# Reading a minibinder interface on a bacterial response regulator

A tyrosine stands on a helix of the target, offering both an aromatic face and a hydroxyl, with more tyrosines and an arginine on nearby loops. The protein is a bacterial response regulator transcription factor, or possibly one domain of it.

Target sequence: MNVLLVDDSEILRNHLMTILAEMENVTIVGESIDTESAIRDIKKKRPDLMILDIRIPGEGGIHVLKTAKEKYPDMRVIIYTDYPYPQYQTKCIELGADYFFDKSTETEKMIDKIRQLAWETGAR

Starting binder, 82 residues: PSPAEIRREKLKALKQQILNNNTKLGLDDFLSGEGIKTLDKIADVLVDRGITAEQLAKMTAEEFEAELEKLKRIVAERDAAQ

Predicted starting complex, target first:
């Protein structure tokens, strides 16, 4: 399962890469730090899964989500953010986000979901 | 709770209430990456001024729109001073 990380925090990206490196069938194909690079990397790398923060430089992660789902509707998108407000969650779900996790409380839930998705991909 | 934890909860409550008021007005000012940064800065100004989420919830649409425009100007002026 090819994974793209989209977050402007180097510390967070490094932490996630360490955790995901322990998973079979997970490959980190890129890291994007802003809206423009995220859109470019989606097209170039064609990830199976994108882990996406909504607060990134430029138009933002909600714009990235919209673009990704319009052009690549089969790409799975996990929103992983410090902004777990219902207005953002509702908007992201409307735009086709597959999952939404709070960085402060739901990291373990997100890791479990990624492991499940990787197993489903590898079993196929 | 620590002073930092108290401030964090005040900021959370204010951001939630700003988003609630903004949604009721059909406004989507805080969806972009820059919009979310502005939301954070507005909440900081409100906490520093002792304004509560309950006070925002009691505002009329006209009062909230006027207050929001003033707060956006304050944030823009602070950003330009850097």
């Amino acid at each position: 399962m090819n994974v793209l990380l989209v977050d402007d925090s180097e510390i967070l990206r490094n932490h996630l890469m360490t955790i995901l490196a322990e998973m079979e069938n997970v490959t980190i194909v890129g890291e994007s730090i802003d809206t423009e690079s995220a859109i470019r990397d989606i097209k170039k790398k064609r990830p199976d899964l994108m882990i996406l923060d909504i607060r990134i430089p430029g138009e933002g992660g909600i714009h990235v989500l919209k673009t990704a789902k319009e052009k690549y509707p089969d790409m799975r998108v996990i929103i992983y953010t410090d902004y777990p407000y219902p207005q953002y969650q509702t908007k992201c779900i409307e735009l086709g986000a597959d999952y939404f996790f709070d960085k402060s409380t739901e990291t373990e839930k997100m890791i479990d979901k990624i492991r499940q998705l990787a197993w489903e991909t590898g079993a196929r | 709770p620590s002073p930092a934890e108290i401030r964090r909860e005040k900021l959370k409550a204010l951001k939630q209430q700003i988003l609630n008021n903004n949604t009721k007005l059909g406004l989507d000012d805080f969806l972009s990456g820059e919009g979310i940064k502005t939301l954070d800065k507005i909440a900081d100004v409100l906490v520093d001024r002792g304004i509560t989420a309950e006070q925002l919830a009691k505002m009329t649409a006209e009062e909230f729109e006027a207050e929001l425009e003033k707060l956006k100007r304050i944030v823009a002026e602070r950003d330009a001073a850097q």

All structures here are computed, and every effect on binding is an estimate that no experiment has checked.

The binder meets the target through its first helix, its second helix and the loop between them. Each trial makes one or more swaps in the binder and is compared with the parent sequence, meaning the best design so far. The parent changes only where a swap is said to carry forward.

## Trial 1: I36L

What happens when Ile36, in the binder's second helix, becomes its isomer leucine?

Prediction: The swap is strongly deleterious. Ile36 nestles against target Ile54, Arg55, Tyr83 and Tyr88, whereas the leucine variant cannot be placed reliably. Both side chains are equally large and nonpolar, so the position of the branch probably matters.

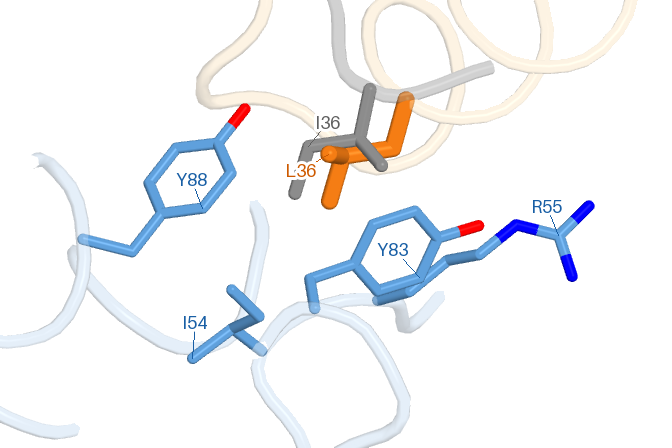
I36L beside target Ile54, Arg55, Tyr83 and Tyr88, with the old side chain gray, the new one orange and target residues blue. In every panel, a dashed line is a polar contact in that particular model; the description keeps to bonds found in a majority of the models.

## Trial 2: L19K

Can lysine stand in for Leu19 in the binder's first helix?

Prediction: L19K is expected to be highly deleterious. The leucine rests against target Tyr85, Gln87 and Tyr88, and with lysine no dependable binding arrangement emerges. This largely aromatic patch may favor a compact nonpolar group over a long, charged one.

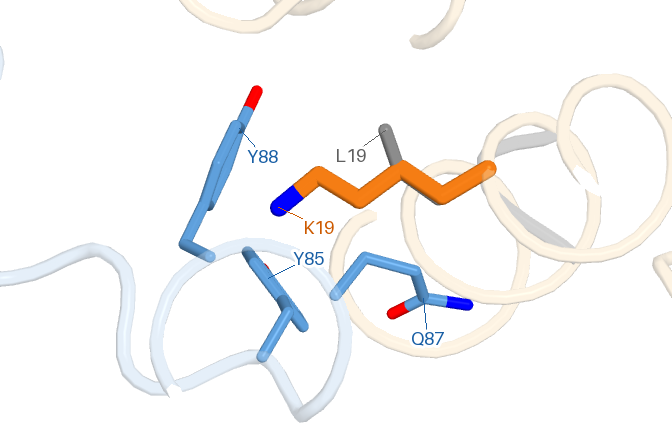
L19K, overlaid on the parent's pose, with target Tyr85, Gln87 and Tyr88.

## Trial 3: L31F

How does the binder's loop respond to phenylalanine in place of Leu31?

Prediction: The swap is beneficial and carries forward. Leucine contacts target Ile62 and Tyr88, while phenylalanine keeps these and also reaches Gln87 and Lys91. Binder Lys12 now leans on target Tyr85 too. The broad ring plausibly covers surface that leucine leaves open.

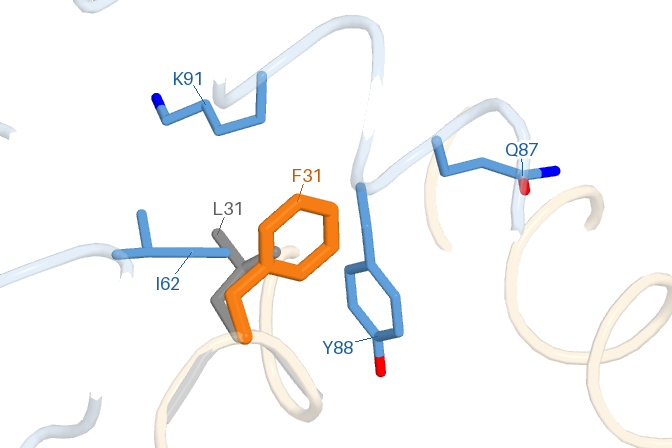
L31F among target Ile62, Gln87, Tyr88 and Lys91.

## Trial 4: D40T

What if Asp40, in the binder's second helix, becomes threonine?

Prediction: The effect is strongly deleterious. Aspartate forms a salt bridge with target Arg55 and both hydrogen-bonds to and lies against target Tyr83. The threonine variant has no trustworthy pose. Its hydroxyl can make hydrogen bonds, but probably cannot replace a well-placed negative charge.

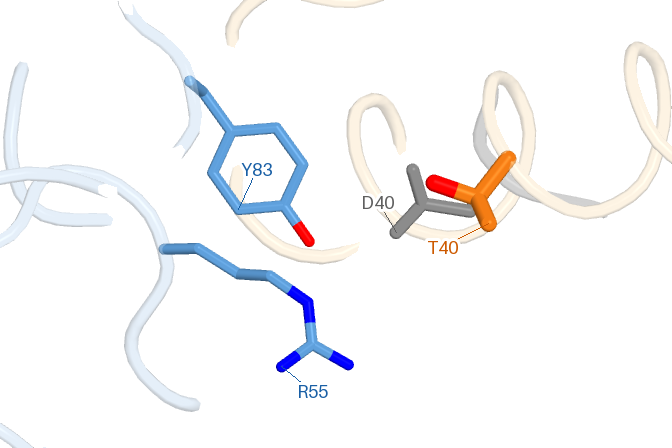
D40T next to target Arg55 and Tyr83.

## Trial 5: T23S

Does removing a methyl group from Thr23, in the binder's first helix, matter?

Prediction: T23S comes out as beneficial and joins the parent sequence. Threonine and serine both only graze target Gln87, so the local contacts do not explain the gain. Elsewhere, binder Gly33 adds a backbone hydrogen bond with target Gly58, which may reflect a small shift in seating.

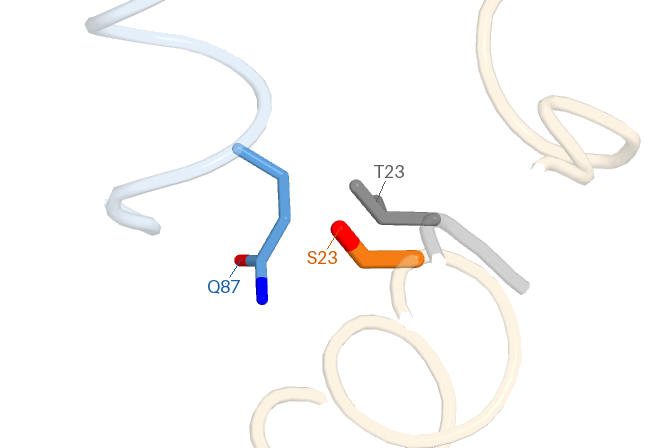
T23S near target Gln87.

## Trial 6: K15S, L39I, D40I

What follows from K15S in the binder's first helix together with L39I and D40I in its second?

Prediction: The combination is severely deleterious. In the parent, Lys15 lies along target Tyr85, Leu39 brushes target Tyr88, and Asp40 bonds with target Arg55 and Tyr83. The variant's placement is uncertain. Losing the aspartate is a plausible cause given trial 4, but the swaps cannot be separated.

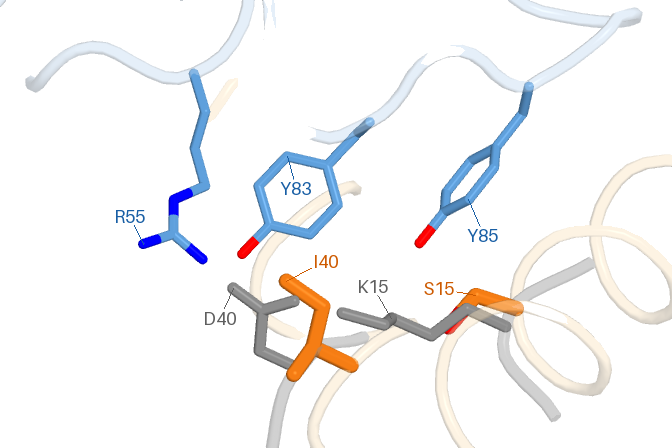
D40I and K15S with target Arg55, Tyr83 and Tyr85.

## Trial 7: S32Y

How does tyrosine fare in place of Ser32 in the binder's loop?

Prediction: It is expected to be strongly deleterious. Serine makes only glancing contact with target Glu59, yet the tyrosine variant finds no reliable pose. A bulky ring might crowd the interface or disturb the loop, so a light contact need not mean spare room.

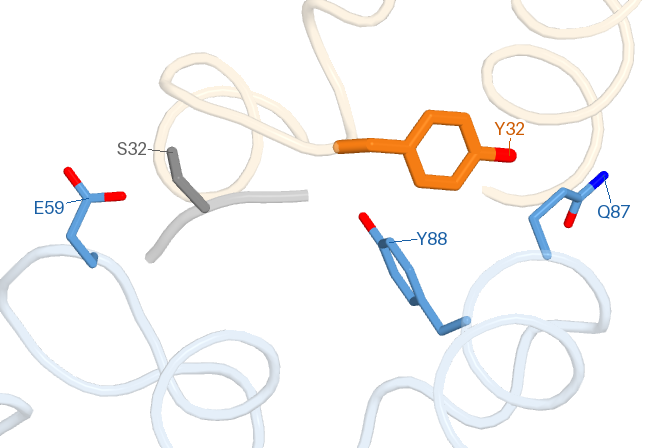
S32Y, overlaid on the parent's pose, with target Glu59, Gln87 and Tyr88.

## Trial 8: D40E

What does glutamate, with the same charge and an extra carbon, do at binder position 40?

Prediction: D40E is highly deleterious. Glutamate keeps aspartate's salt bridge with target Arg55 and its hydrogen bond and packing with target Tyr83. However, binder Lys12 leaves target Tyr85, and binder Gly33 loses its bond with target Gly58. The longer side chain may satisfy its partners only by displacing the binder.

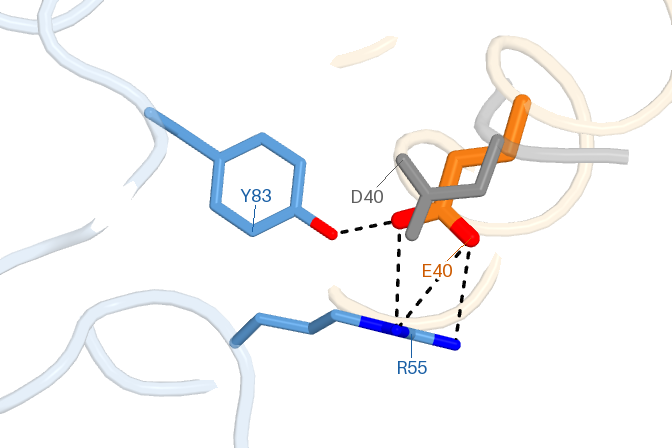
D40E beside target Arg55 and Tyr83.

## Trial 9: D40T

How does D40T behave now that the parent sequence carries Ser23?

Prediction: Once again, the swap is strongly deleterious. The parent's aspartate engages target Arg55 and Tyr83, while threonine yields no credible complex. The preference for aspartate therefore holds in both backgrounds.

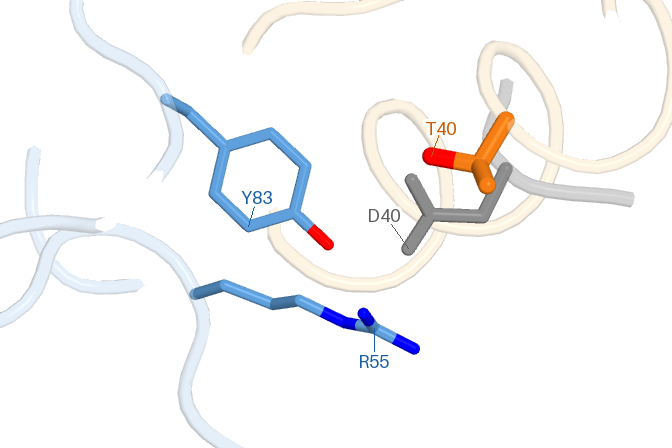
D40T in the Ser23 background, with target Arg55 and Tyr83.

## Trial 10: F31V

What happens when the binder's loop residue Phe31 becomes valine?

Prediction: A large deleterious effect is expected. Valine still meets target Ile62 and Lys91 but gives up Gln87 and Tyr88. A new salt bridge from binder Asp28 to target Lys91 does not compensate. Together with trial 3, this suggests the position needs enough bulk to span the patch.

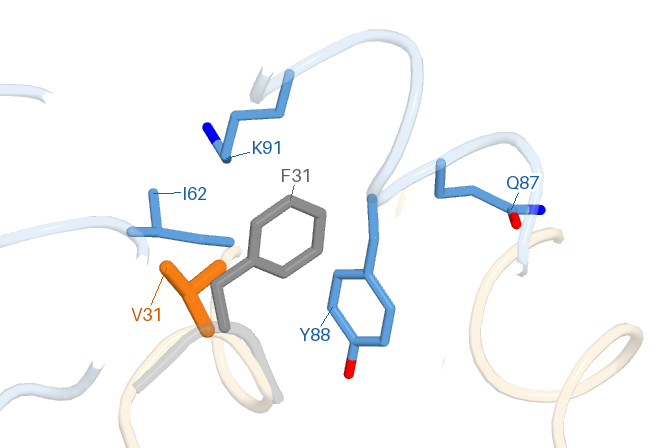
F31V among target Ile62, Gln87, Tyr88 and Lys91.

## Trial 11: K15R, N22S, K70E

What comes of K15R and N22S in the binder's first helix, combined with K70E in its fourth?

Prediction: The set is beneficial, and all three swaps carry forward. Arginine lies against target Tyr85 as lysine does, while positions 22 and 70 have no lasting target contact before or after. Binder Gly33 loses its bond with target Gly58, and binder Lys37 its contact with target Arg55. Arginine's flat, charged tip can suit an aromatic ring, but the contacts do not explain the gain and no single swap can be credited.

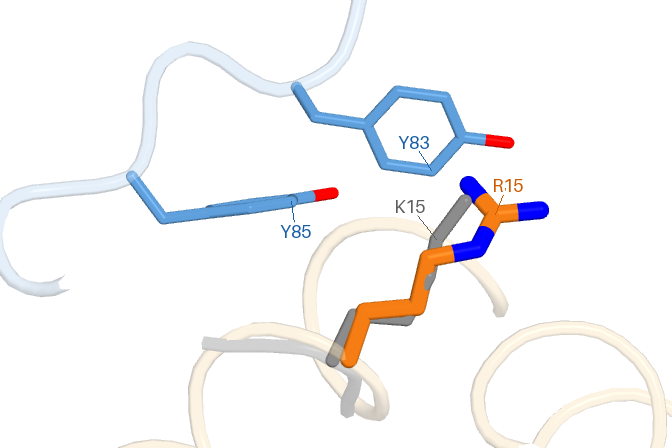
K15R near target Tyr83 and Tyr85.

## Trial 12: L19F

How does an aromatic ring do in place of Leu19 in the binder's first helix?

Prediction: L19F is severely deleterious. Leucine's fit against target Tyr85, Gln87 and Tyr88 gives way to an uncertain pose. Since lysine also fares badly here, the position seems to need leucine's size and shape as well as its nonpolar character.

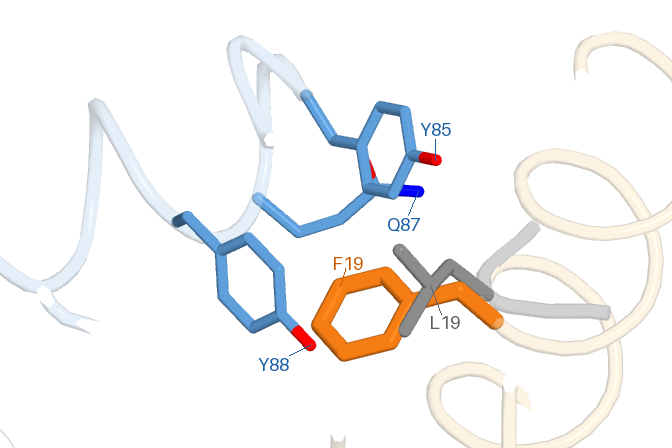
L19F with target Tyr85, Gln87 and Tyr88.

## Trial 13: E34N

What if Glu34, in the binder's second helix, becomes asparagine?

Prediction: The swap is expected to be strongly deleterious. Both residues merely skim target Gly58, so the contacts offer no explanation. Glutamate often stabilizes the start of a helix, and the cost could lie within the binder itself.

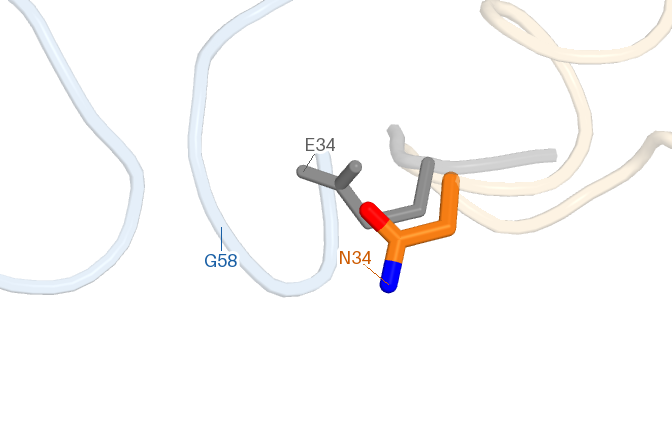
E34N near target Gly58.

## Trial 14: N20L, E34Q, D40F

How does the binder take N20L in its first helix along with E34Q and D40F in its second?

Prediction: Together they are highly deleterious. Leu20 only grazes target Gln87, to which asparagine hydrogen-bonds, and position 34 still just skims target Gly58. Phe40 touches target Arg55 and Tyr83 without aspartate's salt bridge or hydrogen bond.

Binder Gln16 gains contact with target Pro86 but loses its bond to Gln87, and binder Ile36 parts from target Ile54 and Tyr83. The lost polar bonds probably matter, though no swap is isolated.

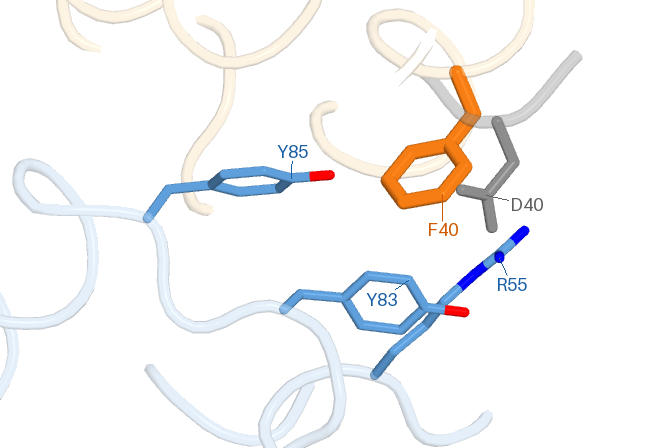
D40F with target Arg55, Tyr83 and Tyr85.

## Trial 15: N20D

Can aspartate take over from Asn20 in the binder's first helix?

Prediction: N20D comes out as strongly deleterious. Both side chains hydrogen-bond to target Gln87, so the contacts leave the drop unexplained. Aspartate adds a charge and lacks asparagine's donor group, which may make a neutral amide the better partner here.

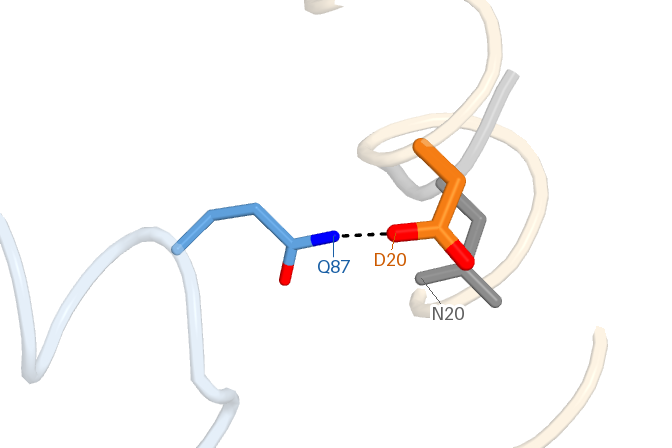
N20D beside target Gln87.

## Trial 16: G33E, I36L, L39R

What do G33E, I36L and L39R, all in the binder's second helix, do together?

Prediction: The trio is severely deleterious. In the parent, Gly33 shares a backbone hydrogen bond with target Glu59, Ile36 sits among target Ile54, Arg55, Tyr83 and Tyr88, and Leu39 brushes Tyr88. The variant cannot be positioned with confidence. Glu33 might crowd or repel target Glu59, but I36L alone is already very costly in trial 1.

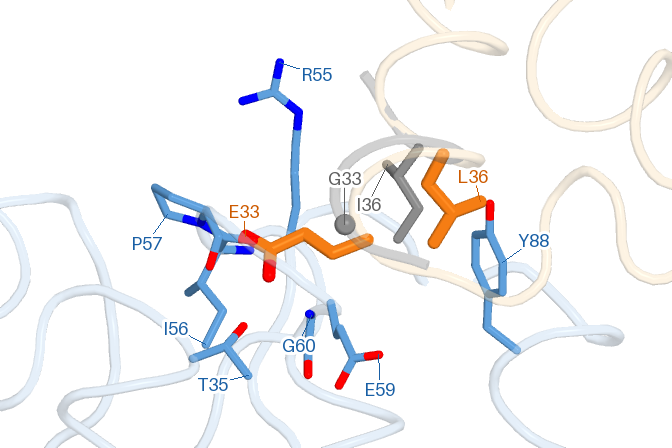
I36L and G33E, overlaid on the parent's pose, with target residues including Arg55, Glu59 and Tyr88.

## Trial 17: S22D, S32T, I36F

What results from S22D in the binder's first helix, S32T in its loop and I36F in its second helix?

Prediction: The combined effect is strongly deleterious. Position 22 still has no stable target contact, Thr32 grazes target Glu59 as serine does, and Phe36 keeps isoleucine's partners, target Ile54, Arg55, Tyr83 and Tyr88. These unchanged contacts identify no cause. Having the same neighbors does not guarantee an equally good fit.

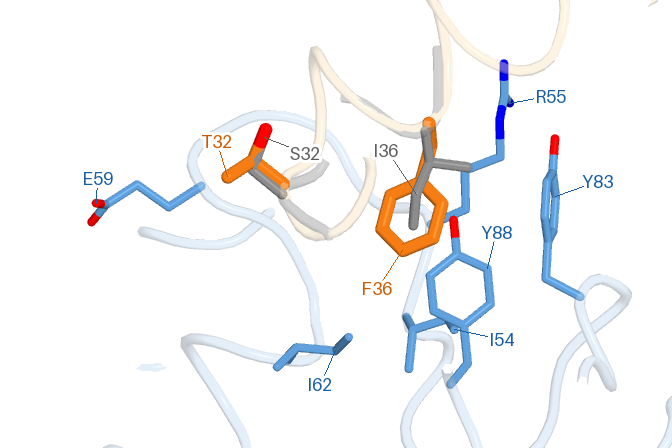
I36F and S32T with target Ile54, Arg55, Glu59, Ile62, Tyr83 and Tyr88.

## Trial 18: I36W

How does tryptophan fare at position 36 of the binder's second helix?

Prediction: I36W is expected to be highly deleterious. Tryptophan keeps contact with target Arg55 and Tyr83 and adds a hydrogen bond to Tyr83 involving the backbone, while binder Leu39 also meets that tyrosine. Isoleucine's contacts with target Ile54 and Tyr88 disappear, however. As with leucine, a mismatch in shape is the likely problem.

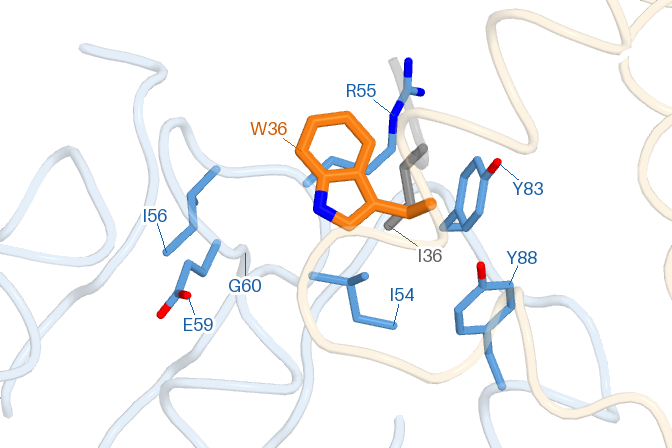
I36W with target residues including Ile54, Arg55, Tyr83 and Tyr88.

## Trial 19: R15Y

What happens when Arg15, in the binder's first helix, becomes tyrosine?

Prediction: The swap is deleterious, though less so than the other losses. Arginine lies against target Tyr85, while tyrosine also reaches Tyr83 and Tyr88 and hydrogen-bonds to the latter. Binder Lys37 regains contact with target Arg55. The broader contacts do not account for the decline, though losing a flexible, positive side chain might.

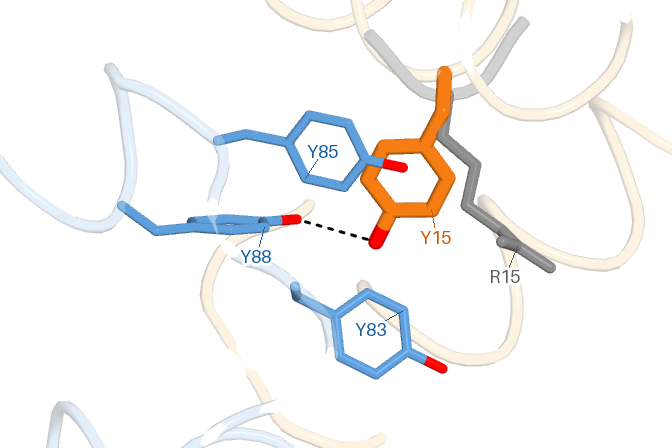
R15Y among target Tyr83, Tyr85 and Tyr88.

## The resulting design

The best design overall comes from trial 11 and carries K15R, N22S, T23S, L31F and K70E. It is predicted to be far better than the starting binder, and its interface is modeled with confidence.

Final sequence: PSPAEIRREKLKALRQQILNNSSKLGLDDFFSGEGIKTLDKIADVLVDRGITAEQLAKMTAEEFEAELEELKRIVAERDAAQ

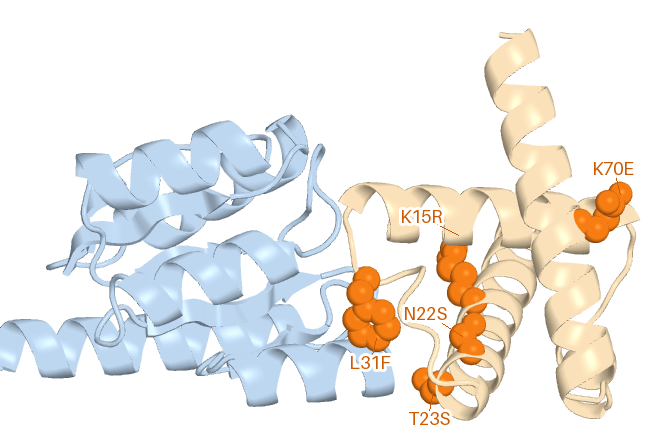
The whole final complex, with the target pale blue, the binder pale orange and side chains that differ from the start as orange spheres.

## What this target wants

The predictions favor closely fitted nonpolar side chains around target Tyr88: leucine at binder position 19, phenylalanine at 31 and isoleucine at 36. Beside these, they favor aspartate at binder position 40, paired with target Arg55 and Tyr83, and asparagine at 20, bonded to target Gln87.

Other modeled contacts are kept without being tested separately. Binder Lys12, Arg15 and Gln16 line target Tyr85, and Gln16 also bonds to target Gln87. Hydrogen bonds involving the backbone link binder Phe30 to target Tyr88 and binder Gly33 to target Glu59.

At the binder's lightly touching positions, the predictions favor serine at 23 and 32 and glutamate at 34. They argue against shrinking Phe31, reshaping Leu19 or Ile36, lengthening or neutralizing Asp40, charging position 20, and putting tyrosine at 15 or 32. Against this target, even a chemically conservative swap or an added contact can make the predicted binding worse.